# Minibinder mutations against Tannerella S23 ribosomal protein

The target was the S23 ribosomal protein from Tannerella.

Target sequence: MSREIRTHKDLLVWQQGMELVVLVYRMTWTFPKYEIYALSNQMQRAAVSIPTNVAEGFGRRGRQELVQFLYIALGSASEVETLLIIAERLNYINHESFRKTEELLDNIIRMIGGLIRSIKQKE

Starting binder: SKARKELAKLVRELEEAVKKEESFEKLIEIIEKIAKVAKENGISEDIIEAAEEAIFKVKNADSYSGFSSDIAYFLQLVQGWLWLEDMDDDDDD

Predicted structure:
Amino acid sequence: MSREIRTHKDLLVWQQGMELVVLVYRMTWTFPKYEIYALSNQMQRAAVSIPTNVAEGFGRRGRQELVQFLYIALGSASEVETLLIIAERLNYINHESFRKTEELLDNIIRMIGGLIRSIKQKE
Amino acid sequence: SKARKELAKLVRELEEAVKKEESFEKLIEIIEKIAKVAKENGISEDIIEAAEEAIFKVKNADSYSGFSSDIAYFLQLVQGWLWLEDMDDDDDD
């Protein structure tokens, strides 16, 4: 039987992480230009870190290394969440955009946590 | 394994049903089948709990937006389990 998961691209958490990256880039495009090297940059880097660490973890062969990269992705997700709240409090994004992004981010966090738990349970 | 093959088939069925926005009844049917396979094989309490939550949400929702995140989470748990099974069987890839 061939594998159902062939690469990290087949993982829902990676796919939703990529959607978050696009959403963050589009969102930060509307921020004031003086944020380009500040809030906008920080949000973009934190968002990119999520799917890239998921991908790197799944490129490793050890379960311990996979867990380490998943925890890094989880930390980046917490960073995006904090930066998203800052952007909302500064009125850089409206309530609808905030809620939509927050829901996607919550799904990603739950998925990463579920993967970590699954790996630990198989030990 | 037989459970892995059956779960893989059912996961694909659920993914297609969601993409086509099939009836809520159809979604519940597929989720219940996945949960049954998981229970019969002692696979994961998290999968069974996620199935129960997803079914509850589908039964109480007015639209797909009311449960789409719960089904996605459930799917990811099952896909994660399938991936870990493949990892154990094929460490060289």

All structures and binding effects here were computed, not measured.

## Helix 4 and the acidic C-terminus

The first trial, Y73Q in binder helix 4, was predicted to be harmless but no improvement. Tyrosine had packed against target R110. Glutamine kept that contact and added a hydrogen bond to the target's N107 backbone, so a ring seemed dispensable at this stage. The starting design remained the reference, the best design so far.

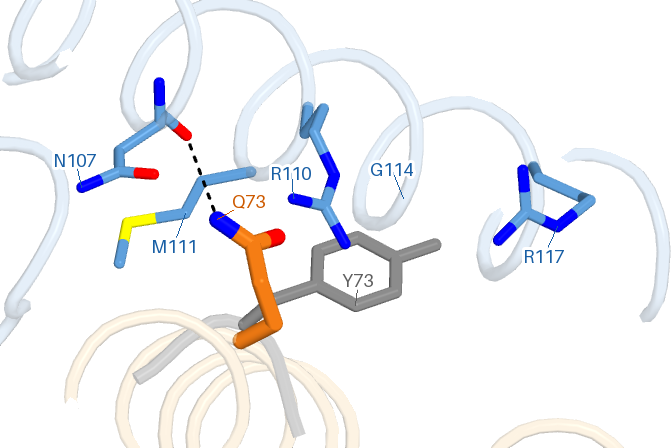
Y73Q near target N107, R110 and M111, with the old side chain gray, the new one orange and target residues blue. These views use one predicted model apiece and draw its polar contacts as dashes; the text counts only contacts that most of the models share.

D92Q, near the end of helix 4, ranked about level with the reference. Removing the charge cost the salt bridge to target R61, and glutamine found no lasting partner. That bridge apparently contributed little.

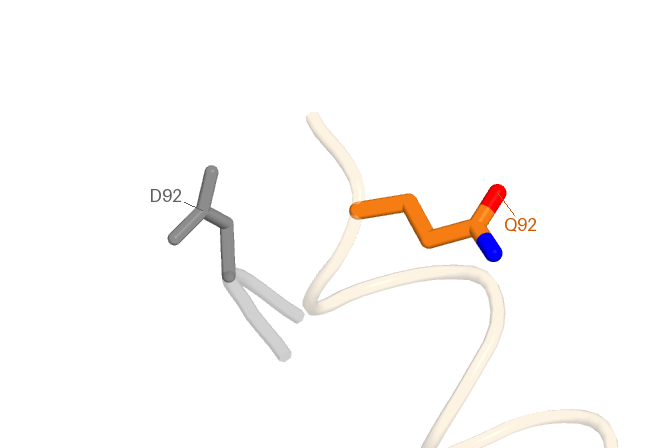
D92Q, with the old binder laid onto the new pose and no target residue close enough to draw.

Combining L84V and D86N in helix 4 with D93K at the tip also left the ranking essentially unchanged. L84 had packed against target S118, I119 and K122, and D86 against R3, while D93 had no regular partner. The mutant could not be placed reliably, so the tie said little about any of these side chains.

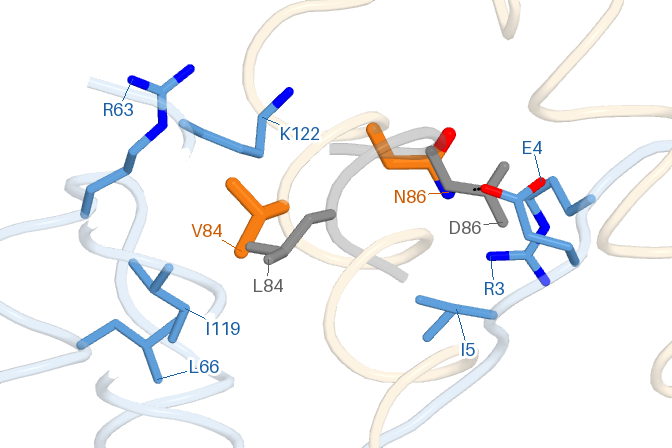
L84V and D86N with target R3, E4, I5, I119 and K122.

The predicted effect of D91Y, D92E and D93E together was neutral. Where D91 had only grazed target R61, tyrosine lay against R61 and G62. E92 lost the R61 salt bridge despite keeping its charge, and position 93 stayed unengaged. Gain and loss may have cancelled, or this end may have mattered little.

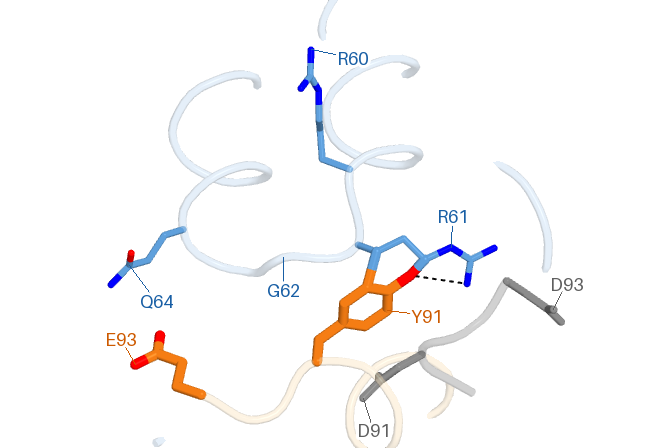
D91Y and D93E near target R60, R61 and G62, with the old binder laid onto the new pose.

D70S, further back along helix 4, made no real difference in silico. The aspartate had only brushed target R110, and serine made no persistent contact. Binder E53 formed a salt bridge with R110, possibly compensating.

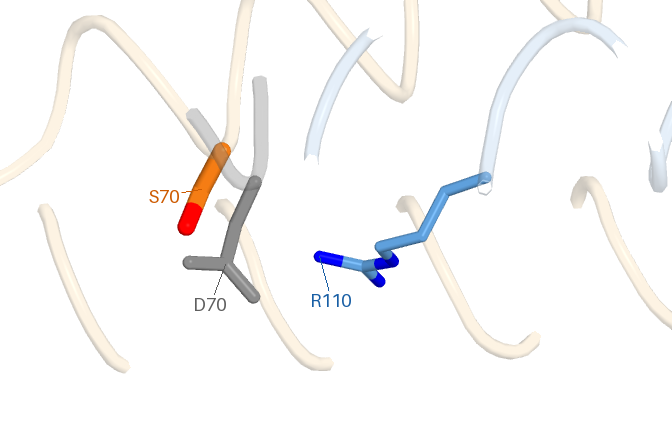
D70S beside target R110.

D88T was predicted to be harmful. This helix 4 aspartate had formed salt bridges with target R63 and K122, which neutral threonine cannot do. Lost charge pairing was a plausible cause, although the mutant's position on the target was too uncertain to confirm it.

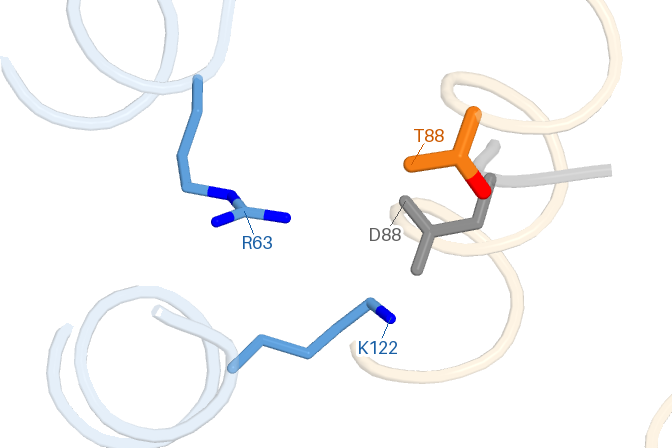
D88T with target R63 and K122.

## Around target G114 and S118

L77A in helix 4 neither outperformed nor underperformed in silico. Leucine had covered target G114, and alanine no longer made steady contact. Meanwhile, binder Q76 gained a hydrogen bond to the target's V13 backbone and W83 reached L115, which may have offset the loss.

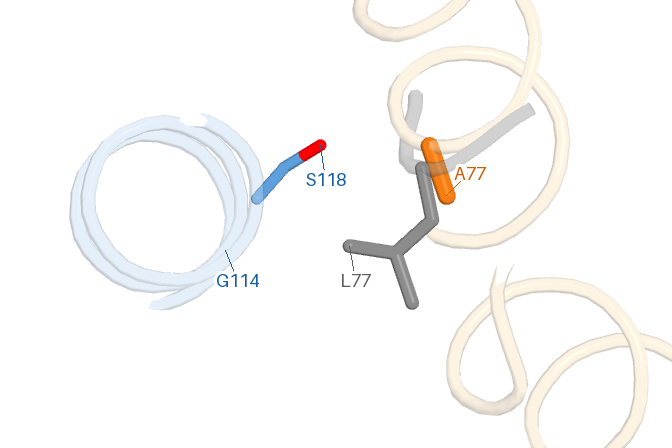
L77A opposite target G114 and S118.

A trial combining S44D, Y73R and L84G ranked worse. Loop residue S44 had skimmed target Q121, Y73 had rested on R110, and L84 on S118, I119 and K122. Arginine could be repelled by R110, while glycine removes packing and tends to weaken helices. With no trustworthy pose and the mutations made together, none could be blamed individually.

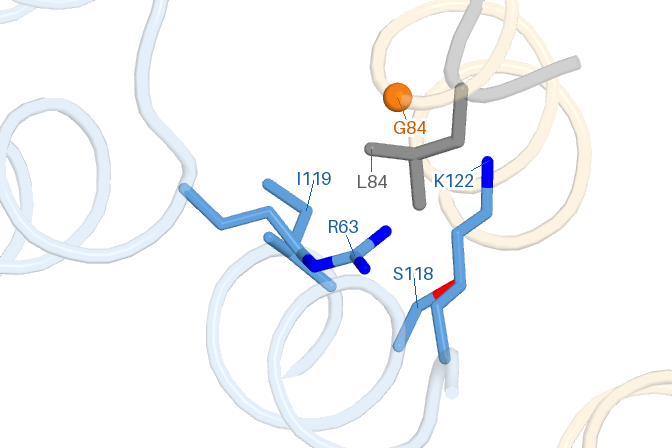
L84G with target R63, S118, I119 and K122.

D46N in helix 3 was predicted to be harmless, with no gain. Aspartate had formed a salt bridge with target R117 and a hydrogen bond to Q121. Asparagine instead hydrogen-bonded to S118 and the G114 backbone while resting against Q121, suggesting that a neutral polar group could serve equally well. The starting design was still the reference.

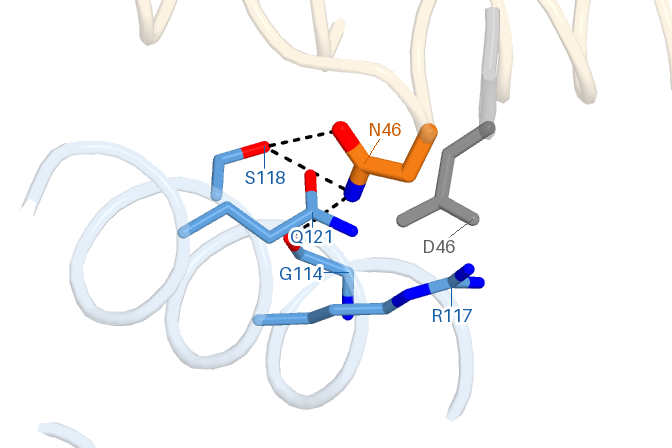
D46N among target G114, R117, S118 and Q121.

## The target's N-terminal loop

D86Q outperformed the reference in silico. The helix 4 aspartate had packed only against target R3. Glutamine lay along R3, E4 and I5 and hydrogen-bonded to the backbone of E4 and I5. Its extra length and its amide, which can both donate and accept hydrogen bonds, probably suited this exposed backbone. Removing a negative charge near E4 may also have helped. D86Q was carried forward in the new reference.

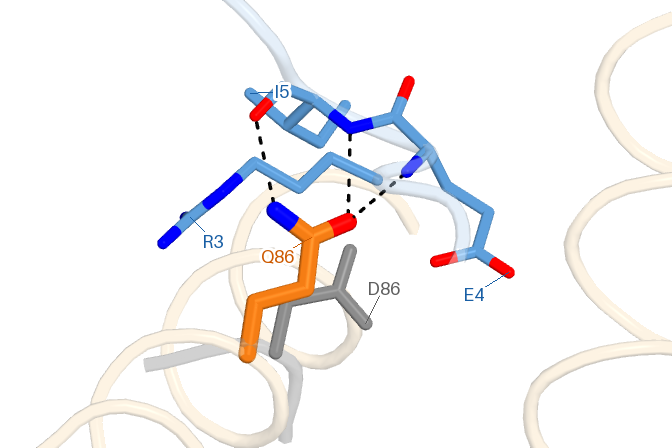
D86Q alongside target R3, E4 and I5.

## Facing target M111 and L115

The predicted effect of Q76N in helix 4 was strongly positive. Glutamine had hydrogen-bonded to the backbone of target L12 and V13, packing on both and on M111. The shorter asparagine bonded to the M111 backbone instead and packed against M111 and L115.

Elsewhere, binder D46 gained a hydrogen bond to target S118, D70 a salt bridge to R110, and Y73 contact with G114, although W83 and L84 lost some packing. The shorter amide may have let the binder settle more snugly against this target helix. Q76N joined D86Q in the reference.

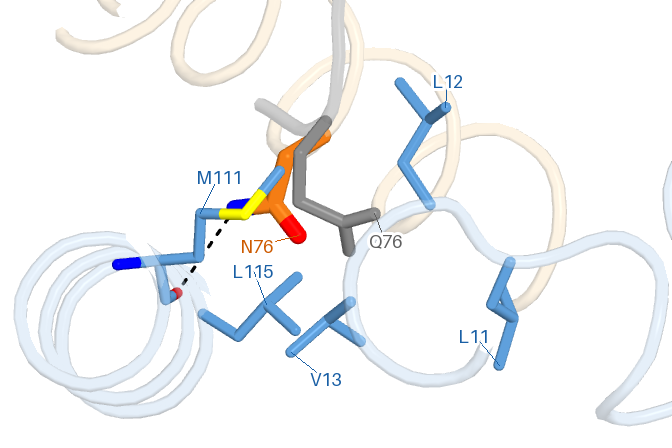
Q76N with target L12, V13, M111 and L115.

Y73W ranked far worse. Tyrosine by now packed on target R110, M111 and G114 and hydrogen-bonded to R117. Tryptophan kept the packing but not that bond, and binder D46 and D70 lost their links to target S118 and R110. The larger ring may have disturbed the fit established with N76.

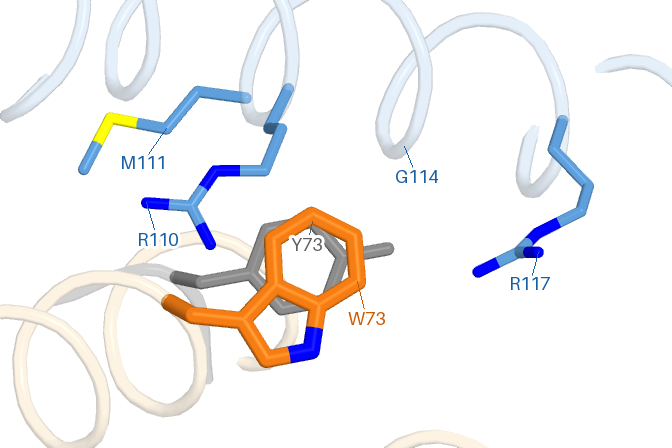
Y73W against target R110, M111, G114 and R117.

G80R, also in helix 4, was predicted to be very harmful. Glycine had scarcely reached target L115. Arginine packed on M111, G114 and L115, but the binder shifted and again lost the D46 and D70 links. A long, charged side chain was probably hard to accommodate on this largely nonpolar surface, despite the new contacts.

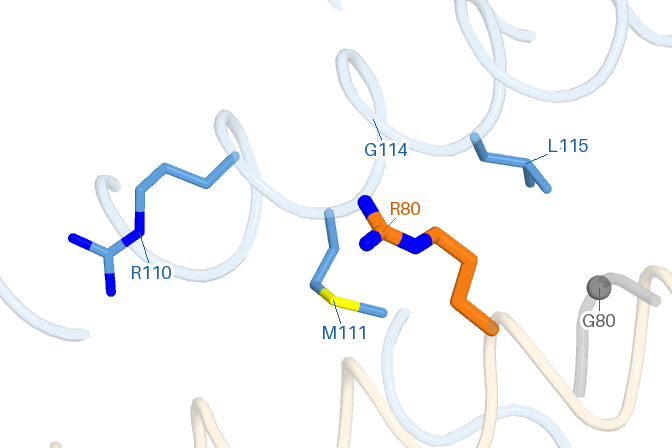
G80R with target R110, M111, G114 and L115.

Y73D underperformed badly in silico. Aspartate formed a salt bridge with target R110 but gave up tyrosine's packing and its bond to R117. The D46 and D70 links vanished too, so D73 may merely have displaced D70 as the partner of R110. Glutamine had been tolerated here before Q76N, suggesting that this position's demands depended on the surrounding fit.

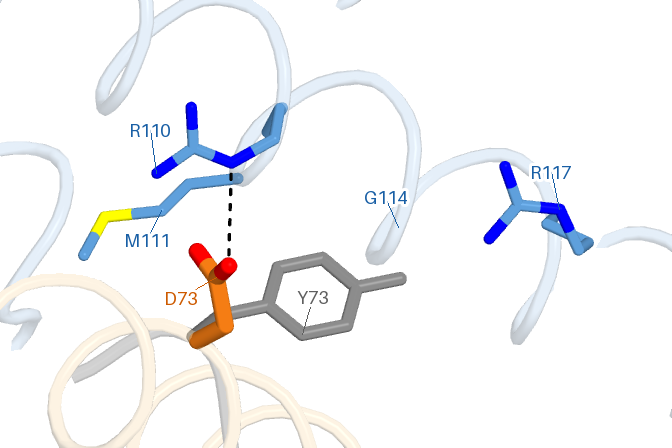
Y73D near target R110, M111, G114 and R117.

## The hydrophobic patch around target F58

Together, E15L, G80L and W83F were predicted to be helpful. In helix 1, L15 packed on target L12, which glutamate had hardly contacted. L80 reached F58, L115 and I119, filling space that glycine had left empty. Also in helix 4, F83 kept tryptophan's contacts with target I5 and F58 but lost L66.

Better hydrophobic packing probably outweighed the loss of binder Y73's bond to target R117 and E85's salt bridge to K122. No mutation was tested alone, so the credit belonged to the set, which entered the reference.

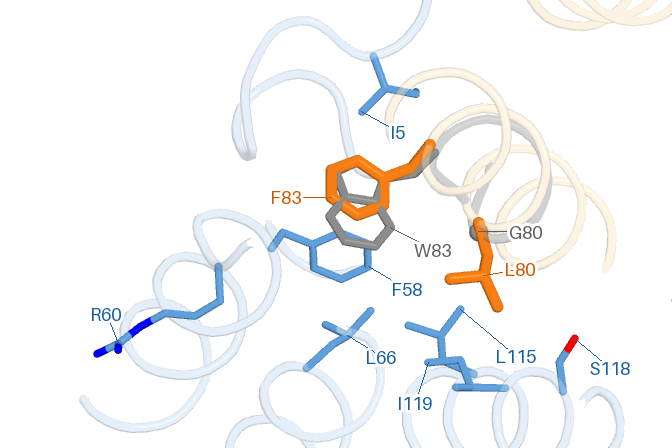
W83F and G80L among target I5, F58, L66, L115 and I119.

The predicted effect of K5L, A72G and L80N was strongly negative. Position 5 in helix 1 only grazed target S2 before and after, while G72 in helix 4 lost alanine's faint contact with Q16. N80 retained target L115 but lost F58 and I119. Binder L15's packing and the D46 and D70 links to S118 and R110 also disappeared. A polar amide in a greasy patch was a likely liability, but glycine could also have loosened the helix.

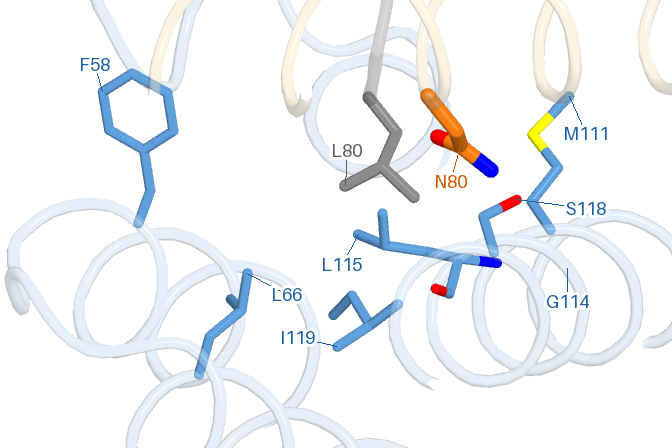
L80N with target F58, M111, L115 and I119.

## The whole interface

The best design carried E15L, Q76N, G80L, W83F and D86Q. It ranked far better than the start, and its interface was predicted with confidence.

Final binder: SKARKELAKLVRELLEAVKKEESFEKLIEIIEKIAKVAKENGISEDIIEAAEEAIFKVKNADSYSGFSSDIAYFLNLVQLWLFLEQMDDDDDD

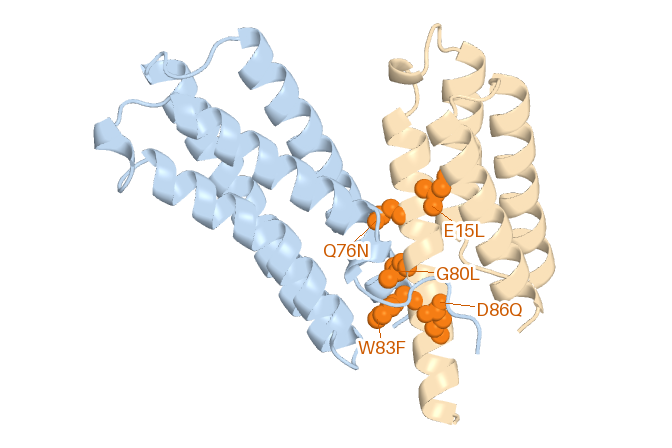
The final complex, with the target pale blue, the binder pale orange and side chains that differ from the start as orange spheres.

The predictions favored an interface carried mainly by binder helix 4. The clearest individual gains came from amides that reached target backbone: a short asparagine at 76 for M111 and a longer glutamine at 86 for I5. As a group, nonpolar side chains were favored at 15 against target L12, at 80 against F58, L115 and I119, and at 83 against I5 and F58.

Around that core, the predictions favored keeping tyrosine at 73 over target R110, M111 and G114, and an acid at 88 near R63. Binder D46's hydrogen bond to target S118 and D70's salt bridge to R110 appeared with the largest gain and disappeared in every large loss, though they may have been signs of a good fit more than its cause. Positions 91 to 93 looked tolerant.

The changes to avoid, on these predictions, were tryptophan or aspartate at 73, threonine at 88, arginine at 80 and, less certainly, asparagine at 80. An added contact or salt bridge was not enough when the surrounding fit suffered.